# Fitting a minibinder to an anti-sigma regulatory factor

How can a small protein cover exposed hydrophobic side chains while accommodating the charged groups beside them? That is the problem at this site on an anti-sigma regulatory factor (a Ser/Thr protein kinase) from Aquamicrobium, where helices present phenylalanine, methionine and leucine alongside glutamate and arginine. All structures here are predicted, and the binding outcomes are computed from them rather than measured.

The target sequence is: MTINAGLKQRFEVEPLLDSIAIIQTAIDRAAAGVLDKRRLFQLNMAVEELMTNVVRHSGTSAAVEVLIQQQPDAFHVELADQGPPFDPFSQAPKPALEAGLEERPIGGLGVHLVQKMLDKVEYRREGGRNLVTLTMNLHGSEHQA

The starting binder, a helical protein of 63 residues, is: DLYDLLREYFTPEERRRFGIRDGAIDRLSPAELEAKIREVEALGTPAGDFMASFLRVRLRSLR

In silico complex, binder last:
């Protein structure tokens, strides 16, 4: 019996918008046969938004480390940047519901939507890095929406 | 169904402003997606930028 819990892919990308496609291609390949197309699209949207925030906030930060890991009950993507401490999820959710997306800060709205797109998001600060872990459960029957 | 996701993320007014009609997103060619990305980015707004992100994820899925 082969357990996918040990499958890891680890690599680095430059903190550039062009690097987003590299990460998403790796996610697509790792999630093939694991996530359905809707969940995969949502995960790729979350990566798009979080990496855009990293690029815009970091400026000239060192490389971003990417970890893609499948476990028996969950699929994980972790992004680790070397910028100043910044927890995108600890910012108070803006009650900026008075207008559509055009009046909201870049990243504020996108990060809020990431929490809706994924089963779990986690932030930690470790070893001079911001680490964000994105989780998709592999047993979607527990999604009560 | 990408249109269902569009409805979750964008208001009807935003969808009309971007010219994204019911069911059309699934039928856009790569060239049409690239053109739409340029259109919405040219607006210079957060909503346009978020729509461009959505279209890029879609465009890449077709390659």
């Amino acid at each position: 019996m082969t357990i996918n819990a040990g499958l890891k892919q680890r690599f680095e990308v430059e903190p550039l918008l062009d690097s987003i496609a590299i990460i998403q291609t790796a996610i697509d390949r790792a999630a093939a046969g694991v996530l359905d197309k809707r969940r995969l699209f949502q995960l790729n949207m979350a990566v798009e938004e979080l990496m855009t925030n990293v690029v815009r906030h970091s400026g000239t930060s060192a490389a971003v480390e990417v970890l893609i890991q499948q476990q028996p009950d969950a699929f994980h993507v972790e992004l680790a940047d070397q910028g100043p401490p910044f927890d995108p999820f600890s910012q108070a959710p803006k009650p900026a519901l008075e207008a559509g997306l055009e009046e909201r800060p870049i990243g504020g709205l996108g990060v809020h939507l990431v929490q809706k797109m994924l089963d779990k998001v986690e932030y930690r600060r470790e070893g001079g890095r911001n680490l964000v872990t994105l989780t998709m459960n592999l047993h979607g029957s527990e999604h009560q929406a | 169904d990408l249109y269902d996701l569009l409805r979750e993320y964008f208001t009807p007014e935003e969808r009309r402003r971007f010219g994204i009609r019911d069911g059309a997103i699934d039928r856009l060619s790569p060239a049409e997606l690239e053109a739409k990305i340029r259109e919405v980015e040219a607006l210079g707004t957060p909503a346009g930028d978020f729509m461009a992100s959505f279209l890029r994820v879609r465009l890449r899925s077709l390659r």

The binder meets the target mainly through its first and fourth helices. Each design is built from and compared with the baseline, meaning the best binder so far.

1. If the Asp4Tyr, Arg58Asn design were made, would it lose grip on the target? Yes, its grip is predicted to loosen. Binder position 4, in the first helix, only grazes target Arg38 with either side chain. In the fourth helix, Arg58 lies against target Phe41, which the shorter asparagine scarcely reaches. Uncovering that ring may explain the loss, despite a new contact between binder Val57 and target Glu48.

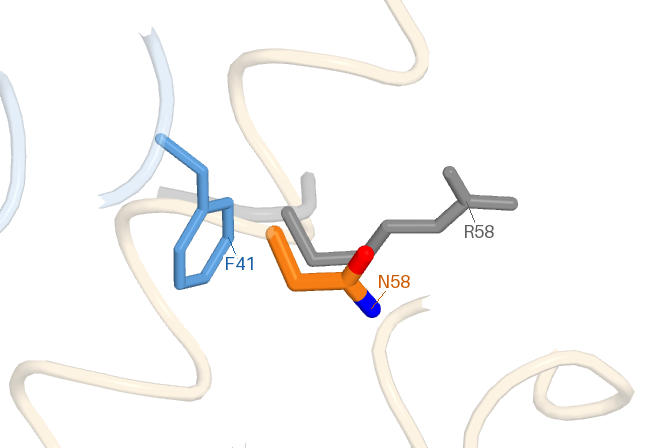
Arg58Asn beside target Phe41, with the old side chain in gray, the new one in orange and target residues in blue. Throughout, dashed lines are the polar contacts of just the one model drawn; some don't hold up in repeat predictions, and the text doesn't count them.

2. What are Tyr9Gln and Val57Ala likely to do to binding? They are predicted to diminish it greatly. In the baseline, first-helix Tyr9 rests on target Met117, and Val57 fits against target Phe41, Asn44 and Met45. The new design has no reliable placement on the target. Both swaps remove nonpolar surface, so either could be responsible.

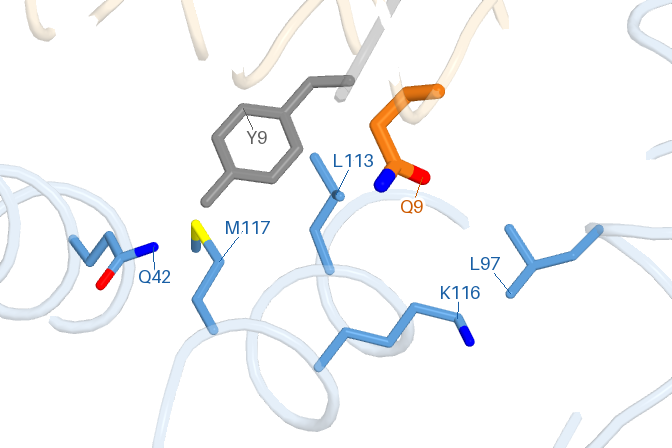
Tyr9Gln near target Gln42, Leu113 and Met117.

3. Would ordering Arg17Tyr with Phe54Val give me a better binder than I have now? No, the prediction is a far worse one. Second-helix Arg17 forms a salt bridge with target Glu102, while fourth-helix Phe54 presses against target Phe41 and Met45. Tyrosine lacks the charge and valine lacks the broad ring, which may be why no convincing complex emerges.

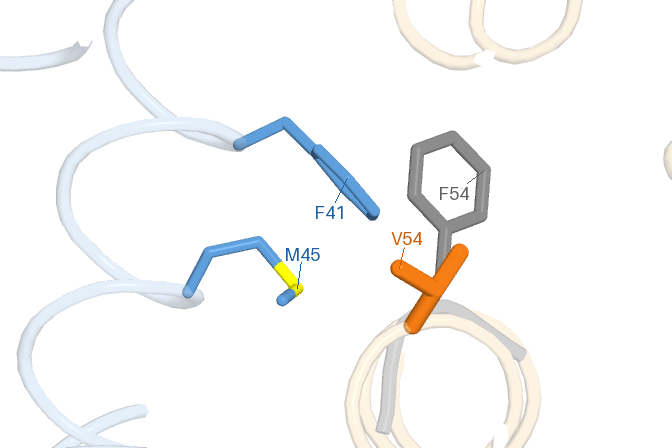
Phe54Val beside target Phe41 and Met45.

4. I'm deciding whether to order Leu28Met with Ser53Thr. Does it bind better or worse than the baseline? Better; predicted binding improves. Loop position 28 makes no lasting target contact before or after. In the fourth helix, Ser53 touches target Glu48; threonine keeps that contact, reaches target Met45 and hydrogen-bonds to target Glu49. Binder Arg56 also settles against Glu48. Threonine's methyl and hydroxyl plausibly suit this border between oily and charged surface, although the swap is not tested alone. Both swaps enter the baseline.

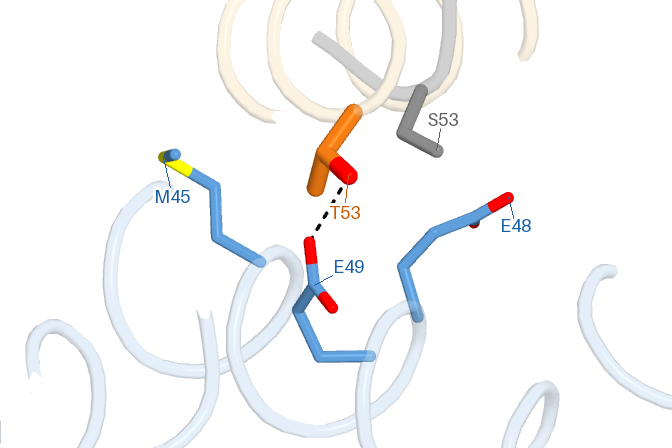
Ser53Thr among target Met45, Glu48 and Glu49.

5. Would a design with Leu5Lys and Arg60Leu lose its hold on the target? Yes, its modelled hold loosens sharply. First-helix Leu5 lies against target Arg38 and Phe41, and fourth-helix Arg60 touches target Ala21 and forms a salt bridge with target Glu48. After the swaps, the binder's position is uncertain. Lysine would bring a positive charge close to Arg38, and leucine cannot pair with Glu48, so both are suspect.

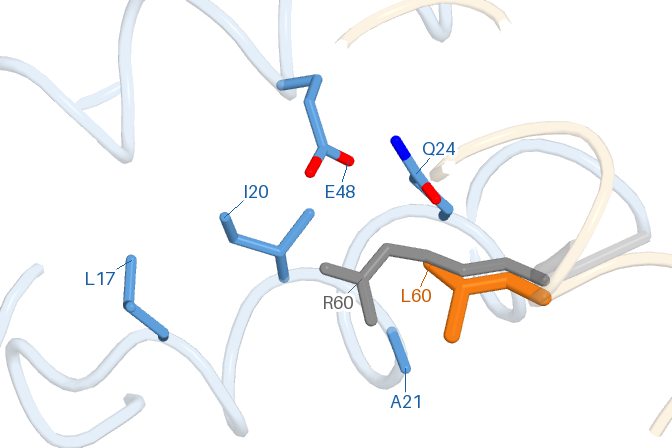
Arg60Leu, overlaid on the baseline's pose, near target Ile20, Ala21, Gln24 and Glu48.

6. What should Phe54Leu and Arg56His do to binding? They are expected to weaken it severely. Baseline Phe54 covers target Phe41 and Met45, and Arg56 leans on target Glu48, but the new design finds no dependable docking arrangement. Leucine keeps the hydrophobicity without the flat ring, while histidine is shorter than arginine and usually neutral. This pair alone cannot show which loss matters more.

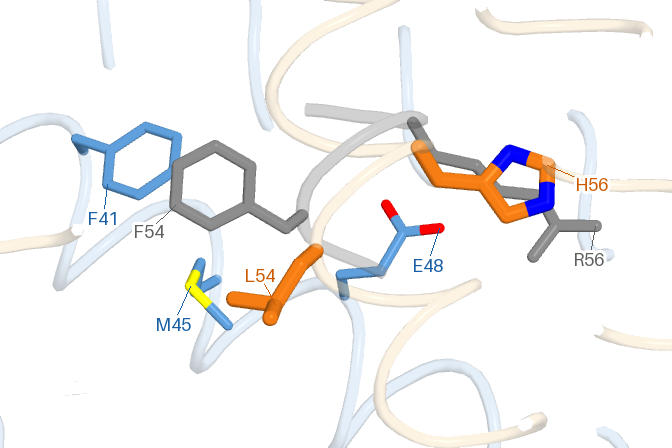
Phe54Leu and Arg56His with target Phe41, Met45 and Glu48.

7. Would ordering Leu5Tyr with Arg56Gly get me a better binder? No, a much worse one is predicted. The contacts of Leu5 with target Arg38 and Phe41, and of Arg56 with target Glu48, give way to a complex too uncertain to interpret. Tyrosine may fit poorly in leucine's place, while glycine removes a side chain and tends to destabilize helices.

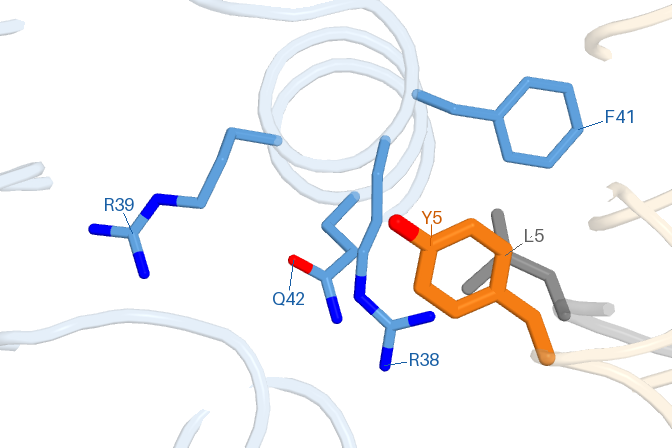
Leu5Tyr, overlaid on the baseline's pose, near target Arg38, Phe41 and Gln42.

8. Suppose I order Glu14Val with Phe54Tyr. Does it bind better or worse than the baseline? Far worse; computed binding drops steeply. In the second helix, Glu14 gives up a salt bridge with target Arg104 for valine's glancing touch on target Leu101. Tyr54 still meets target Phe41 and Met45, but the binder shifts, breaking the hydrogen bonds from its Tyr9 to target Gln42 and its Thr53 to target Glu49. The cause could be the lost charge or the added hydroxyl in an oily spot.

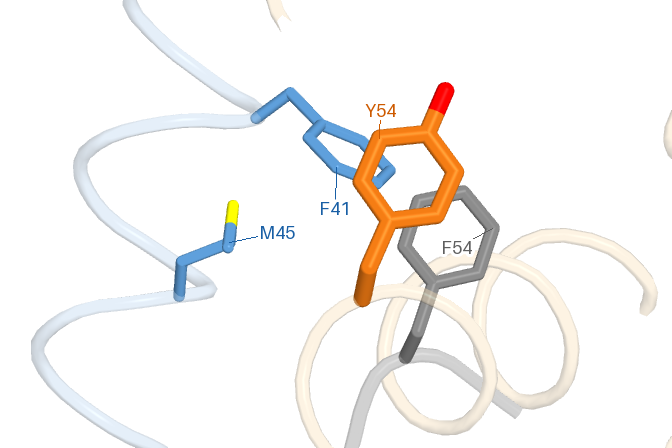
Phe54Tyr against target Phe41 and Met45.

9. If the Val57Tyr, Arg58Ile design were made, would its grip slip? Yes, its predicted grip loosens greatly. Val57 nestles among target Phe41, Asn44, Met45 and Glu48, whereas Arg58 only brushes Phe41 in this baseline. The new design cannot be placed with confidence. Crowding by tyrosine is a reasonable guess, though isoleucine may contribute.

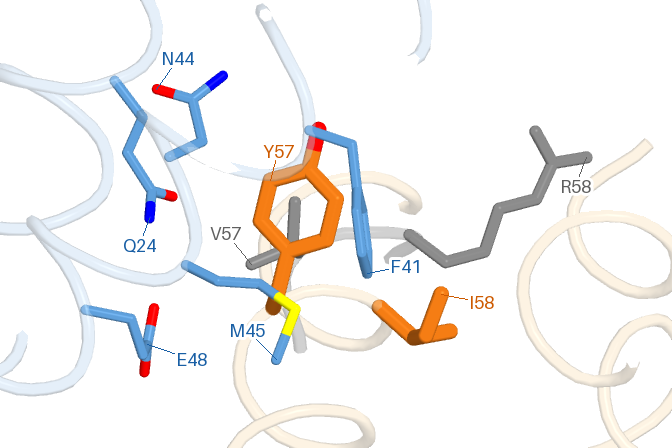
Val57Tyr and Arg58Ile near target Phe41, Asn44, Met45 and Glu48.

10. What are Leu5Ile and Phe50Met likely to do to binding? They likely diminish it, according to the prediction. Ile5 retains leucine's contacts with target Arg38 and Phe41. Fourth-helix Phe50 spans target Met45, Leu113 and Met117, but methionine keeps only Leu113, and the binder moves. A flexible chain seems to bridge this patch less well than a phenyl ring.

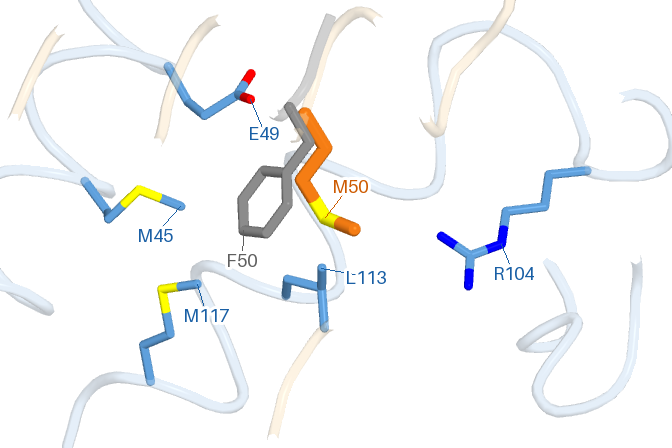
Phe50Met near target Met45, Leu113 and Met117.

11. Would Tyr9Trp with Glu14Lys give me a better binder than I have now? No, it is expected to be far worse. Tyr9 hydrogen-bonds to target Gln42 and rests on target Met117, while Glu14 pairs with target Arg104. No trustworthy bound structure emerges after the swaps. Tryptophan is larger and lacks the hydroxyl, and lysine could turn attraction into repulsion; either might unseat the binder.

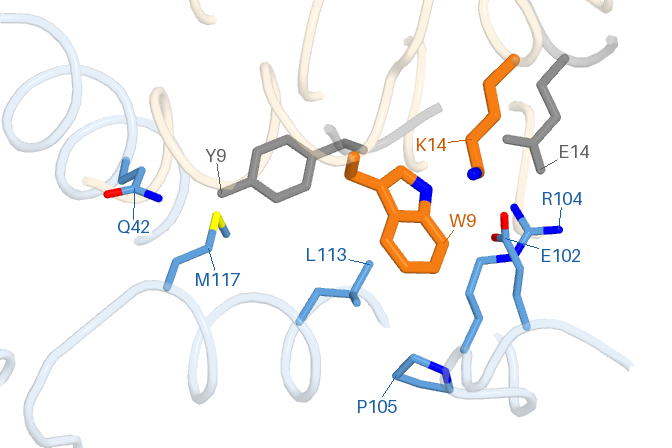
Tyr9Trp and Glu14Lys, overlaid on the baseline's pose, near target Gln42, Arg104 and Met117.

12. I'm considering Glu8Asp with Arg56His. Does it bind better or worse than the baseline? Worse; modelled binding drops. First-helix Asp8 preserves glutamate's salt bridge with target Arg38, but His56 hardly reaches target Glu48, suggesting that arginine's length and charge help there. Because this design still docks with His56, Phe54Leu looks like the larger problem in design 6.

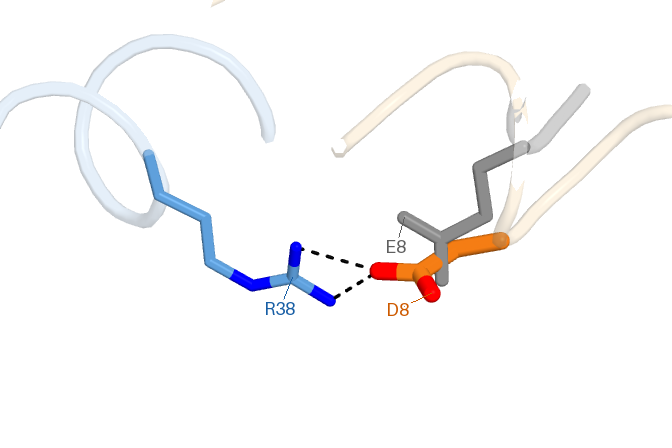
Glu8Asp beside target Arg38.

13. If the Pro12Ala, Ala47Lys design were made, would it lose grip on the target? No, its grip is predicted to tighten. Second-helix position 12 has no persistent target contact either way. Neither does Ala47 in this baseline, but Lys47, near the start of the fourth helix, reaches target Leu109. Lysine's long hydrocarbon stem can lie against leucine while its charged tip stays in water, which may explain the pair's gain. Both swaps are carried forward.

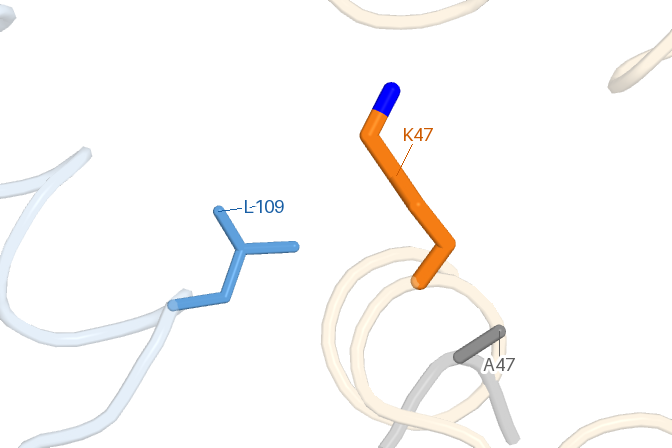
Ala47Lys beside target Leu109.

14. What are Arg17Glu and Arg63Gln likely to do to binding? They are predicted to enhance it. Arg17 no longer holds its original salt bridge in this baseline, and neither it nor the terminal Arg63 engages the target steadily. Nor do their replacements. The binder's net charge moves in the negative direction, but the contacts do not explain the gain. Both swaps join the baseline.

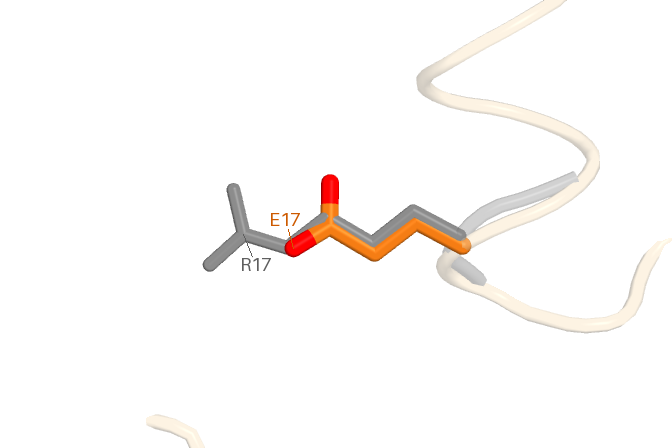
Arg17Glu, with no target residue near enough to be drawn.

15. Would ordering Leu2Tyr with Leu43Phe give me a better binder? No, a worse one is predicted. First-helix position 2 touches target Phe41 as either leucine or tyrosine, and third-helix position 43 makes no regular target contact in either design. The contacts leave this loss unexplained.

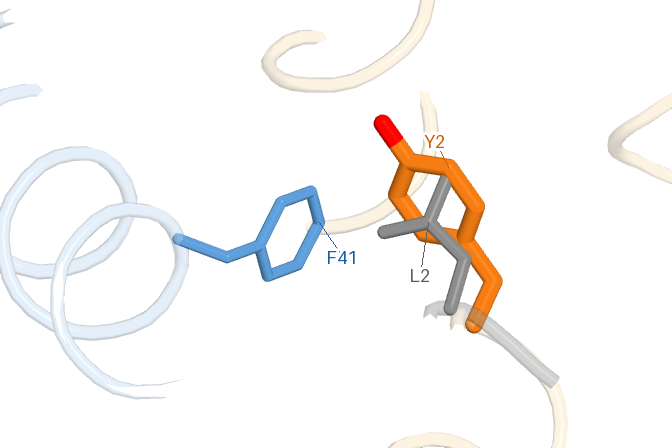
Leu2Tyr beside target Phe41.

16. I'm weighing Leu2Tyr with Tyr3Glu. Does it bind better or worse than the baseline? Much worse; predicted binding falls sharply. Tyr2 again keeps the contact with target Phe41, and binder position 3 has no stable target partner before or after. The shared swap casts suspicion on Tyr2, while the larger loss hints that Tyr3 matters in a way the contacts do not reveal.

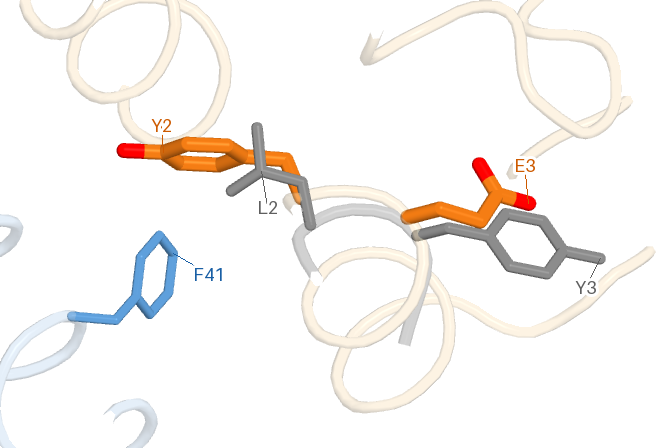
Leu2Tyr and Tyr3Glu with target Phe41, the old binder overlaid on the new pose.

17. Would a design with Leu5Val and Thr53His lose grip? Yes, its computed grip loosens a great deal. Val5 keeps target Arg38 and Phe41 but loses target Gln42. His53 still hydrogen-bonds to target Glu49 and touches target Glu48, yet trades target Met45 for Thr52. Elsewhere, binder Phe50 gains target Glu49 and binder Pro46 leaves target Leu109. Keeping a hydrogen bond apparently cannot make up for poorer nonpolar fit.

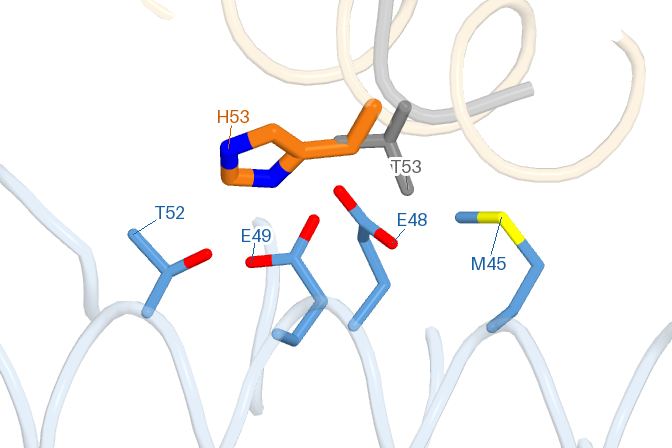
Thr53His among target Met45, Glu48, Glu49 and Thr52.

18. What are Lys47Arg and Phe50Tyr likely to do to binding? They are expected to diminish it greatly. Arg47 reaches target Leu109 as lysine does. Tyr50 keeps target Met45 and Leu113 but loses Gly110 and Met117. Binder Thr53 parts from target Glu49, hydrogen bond included, and binder Pro46 moves from target Leu109 to Ile106. The extra hydroxyl may disturb the ring's seating, although arginine's share is unknown.

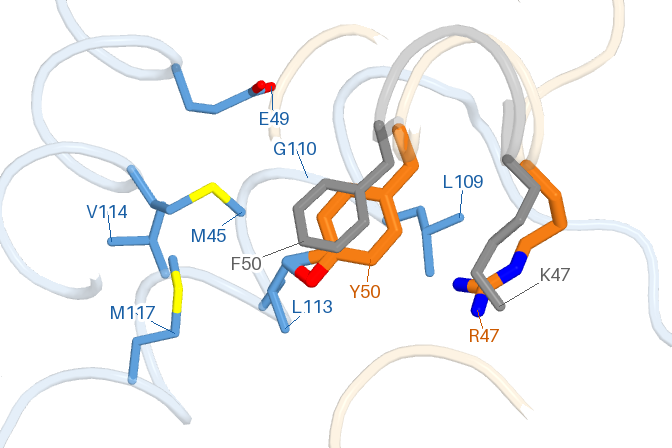
Phe50Tyr and Lys47Arg near target Met45, Glu49, Leu109, Leu113 and Met117.

The best overall is design 14, which is predicted to bind far better than the starting binder and has a confidently modelled interface. It carries Pro12Ala, Arg17Glu, Leu28Met, Ala47Lys, Ser53Thr and Arg63Gln.

Its sequence is: DLYDLLREYFTAEERREFGIRDGAIDRMSPAELEAKIREVEALGTPKGDFMATFLRVRLRSLQ

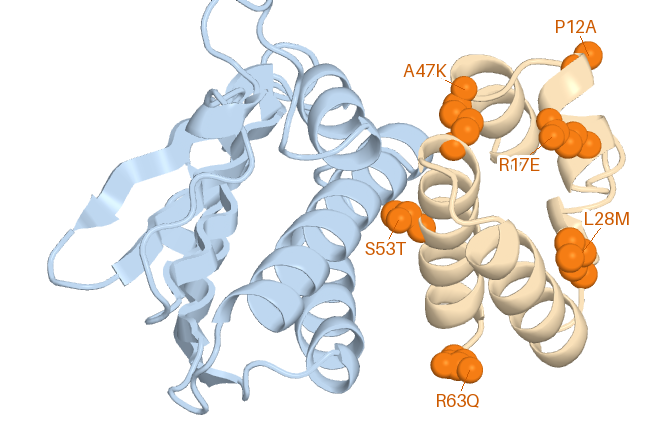
The whole final complex, with the target in pale blue, the binder in pale orange and side chains that differ from the start as orange spheres.

What does this target want from a binder? Every swap comes with a partner, so single-position preferences are inferences, but the predictions favor a closely fitted hydrophobic center. Binder Phe54 and the compact Val57 cover target Phe41 and Met45, binder Leu2 and Leu5 close in on Phe41, and binder Phe50 spans target Met45, Gly110, Leu113 and Met117.

Around that center, they favor side chains that combine packing with polar chemistry: Thr53 between target Met45 and Glu49, Tyr9 between target Gln42 and Met117, and Lys47 joining Pro46 against target Leu109. Opposite charges complete the rim, with binder Glu8 facing target Arg38 and binder Arg56 and Arg60 facing target Glu48.

The predictions argue against shrinking the rings at binder positions 50 and 54 or adding hydroxyls to them, resizing Val57, replacing Leu2, Leu5 or Tyr9, putting histidine at 53, and removing the arginines near target Glu48. Even conservative swaps deserve caution here, and positions without a steady target contact cannot be assumed neutral.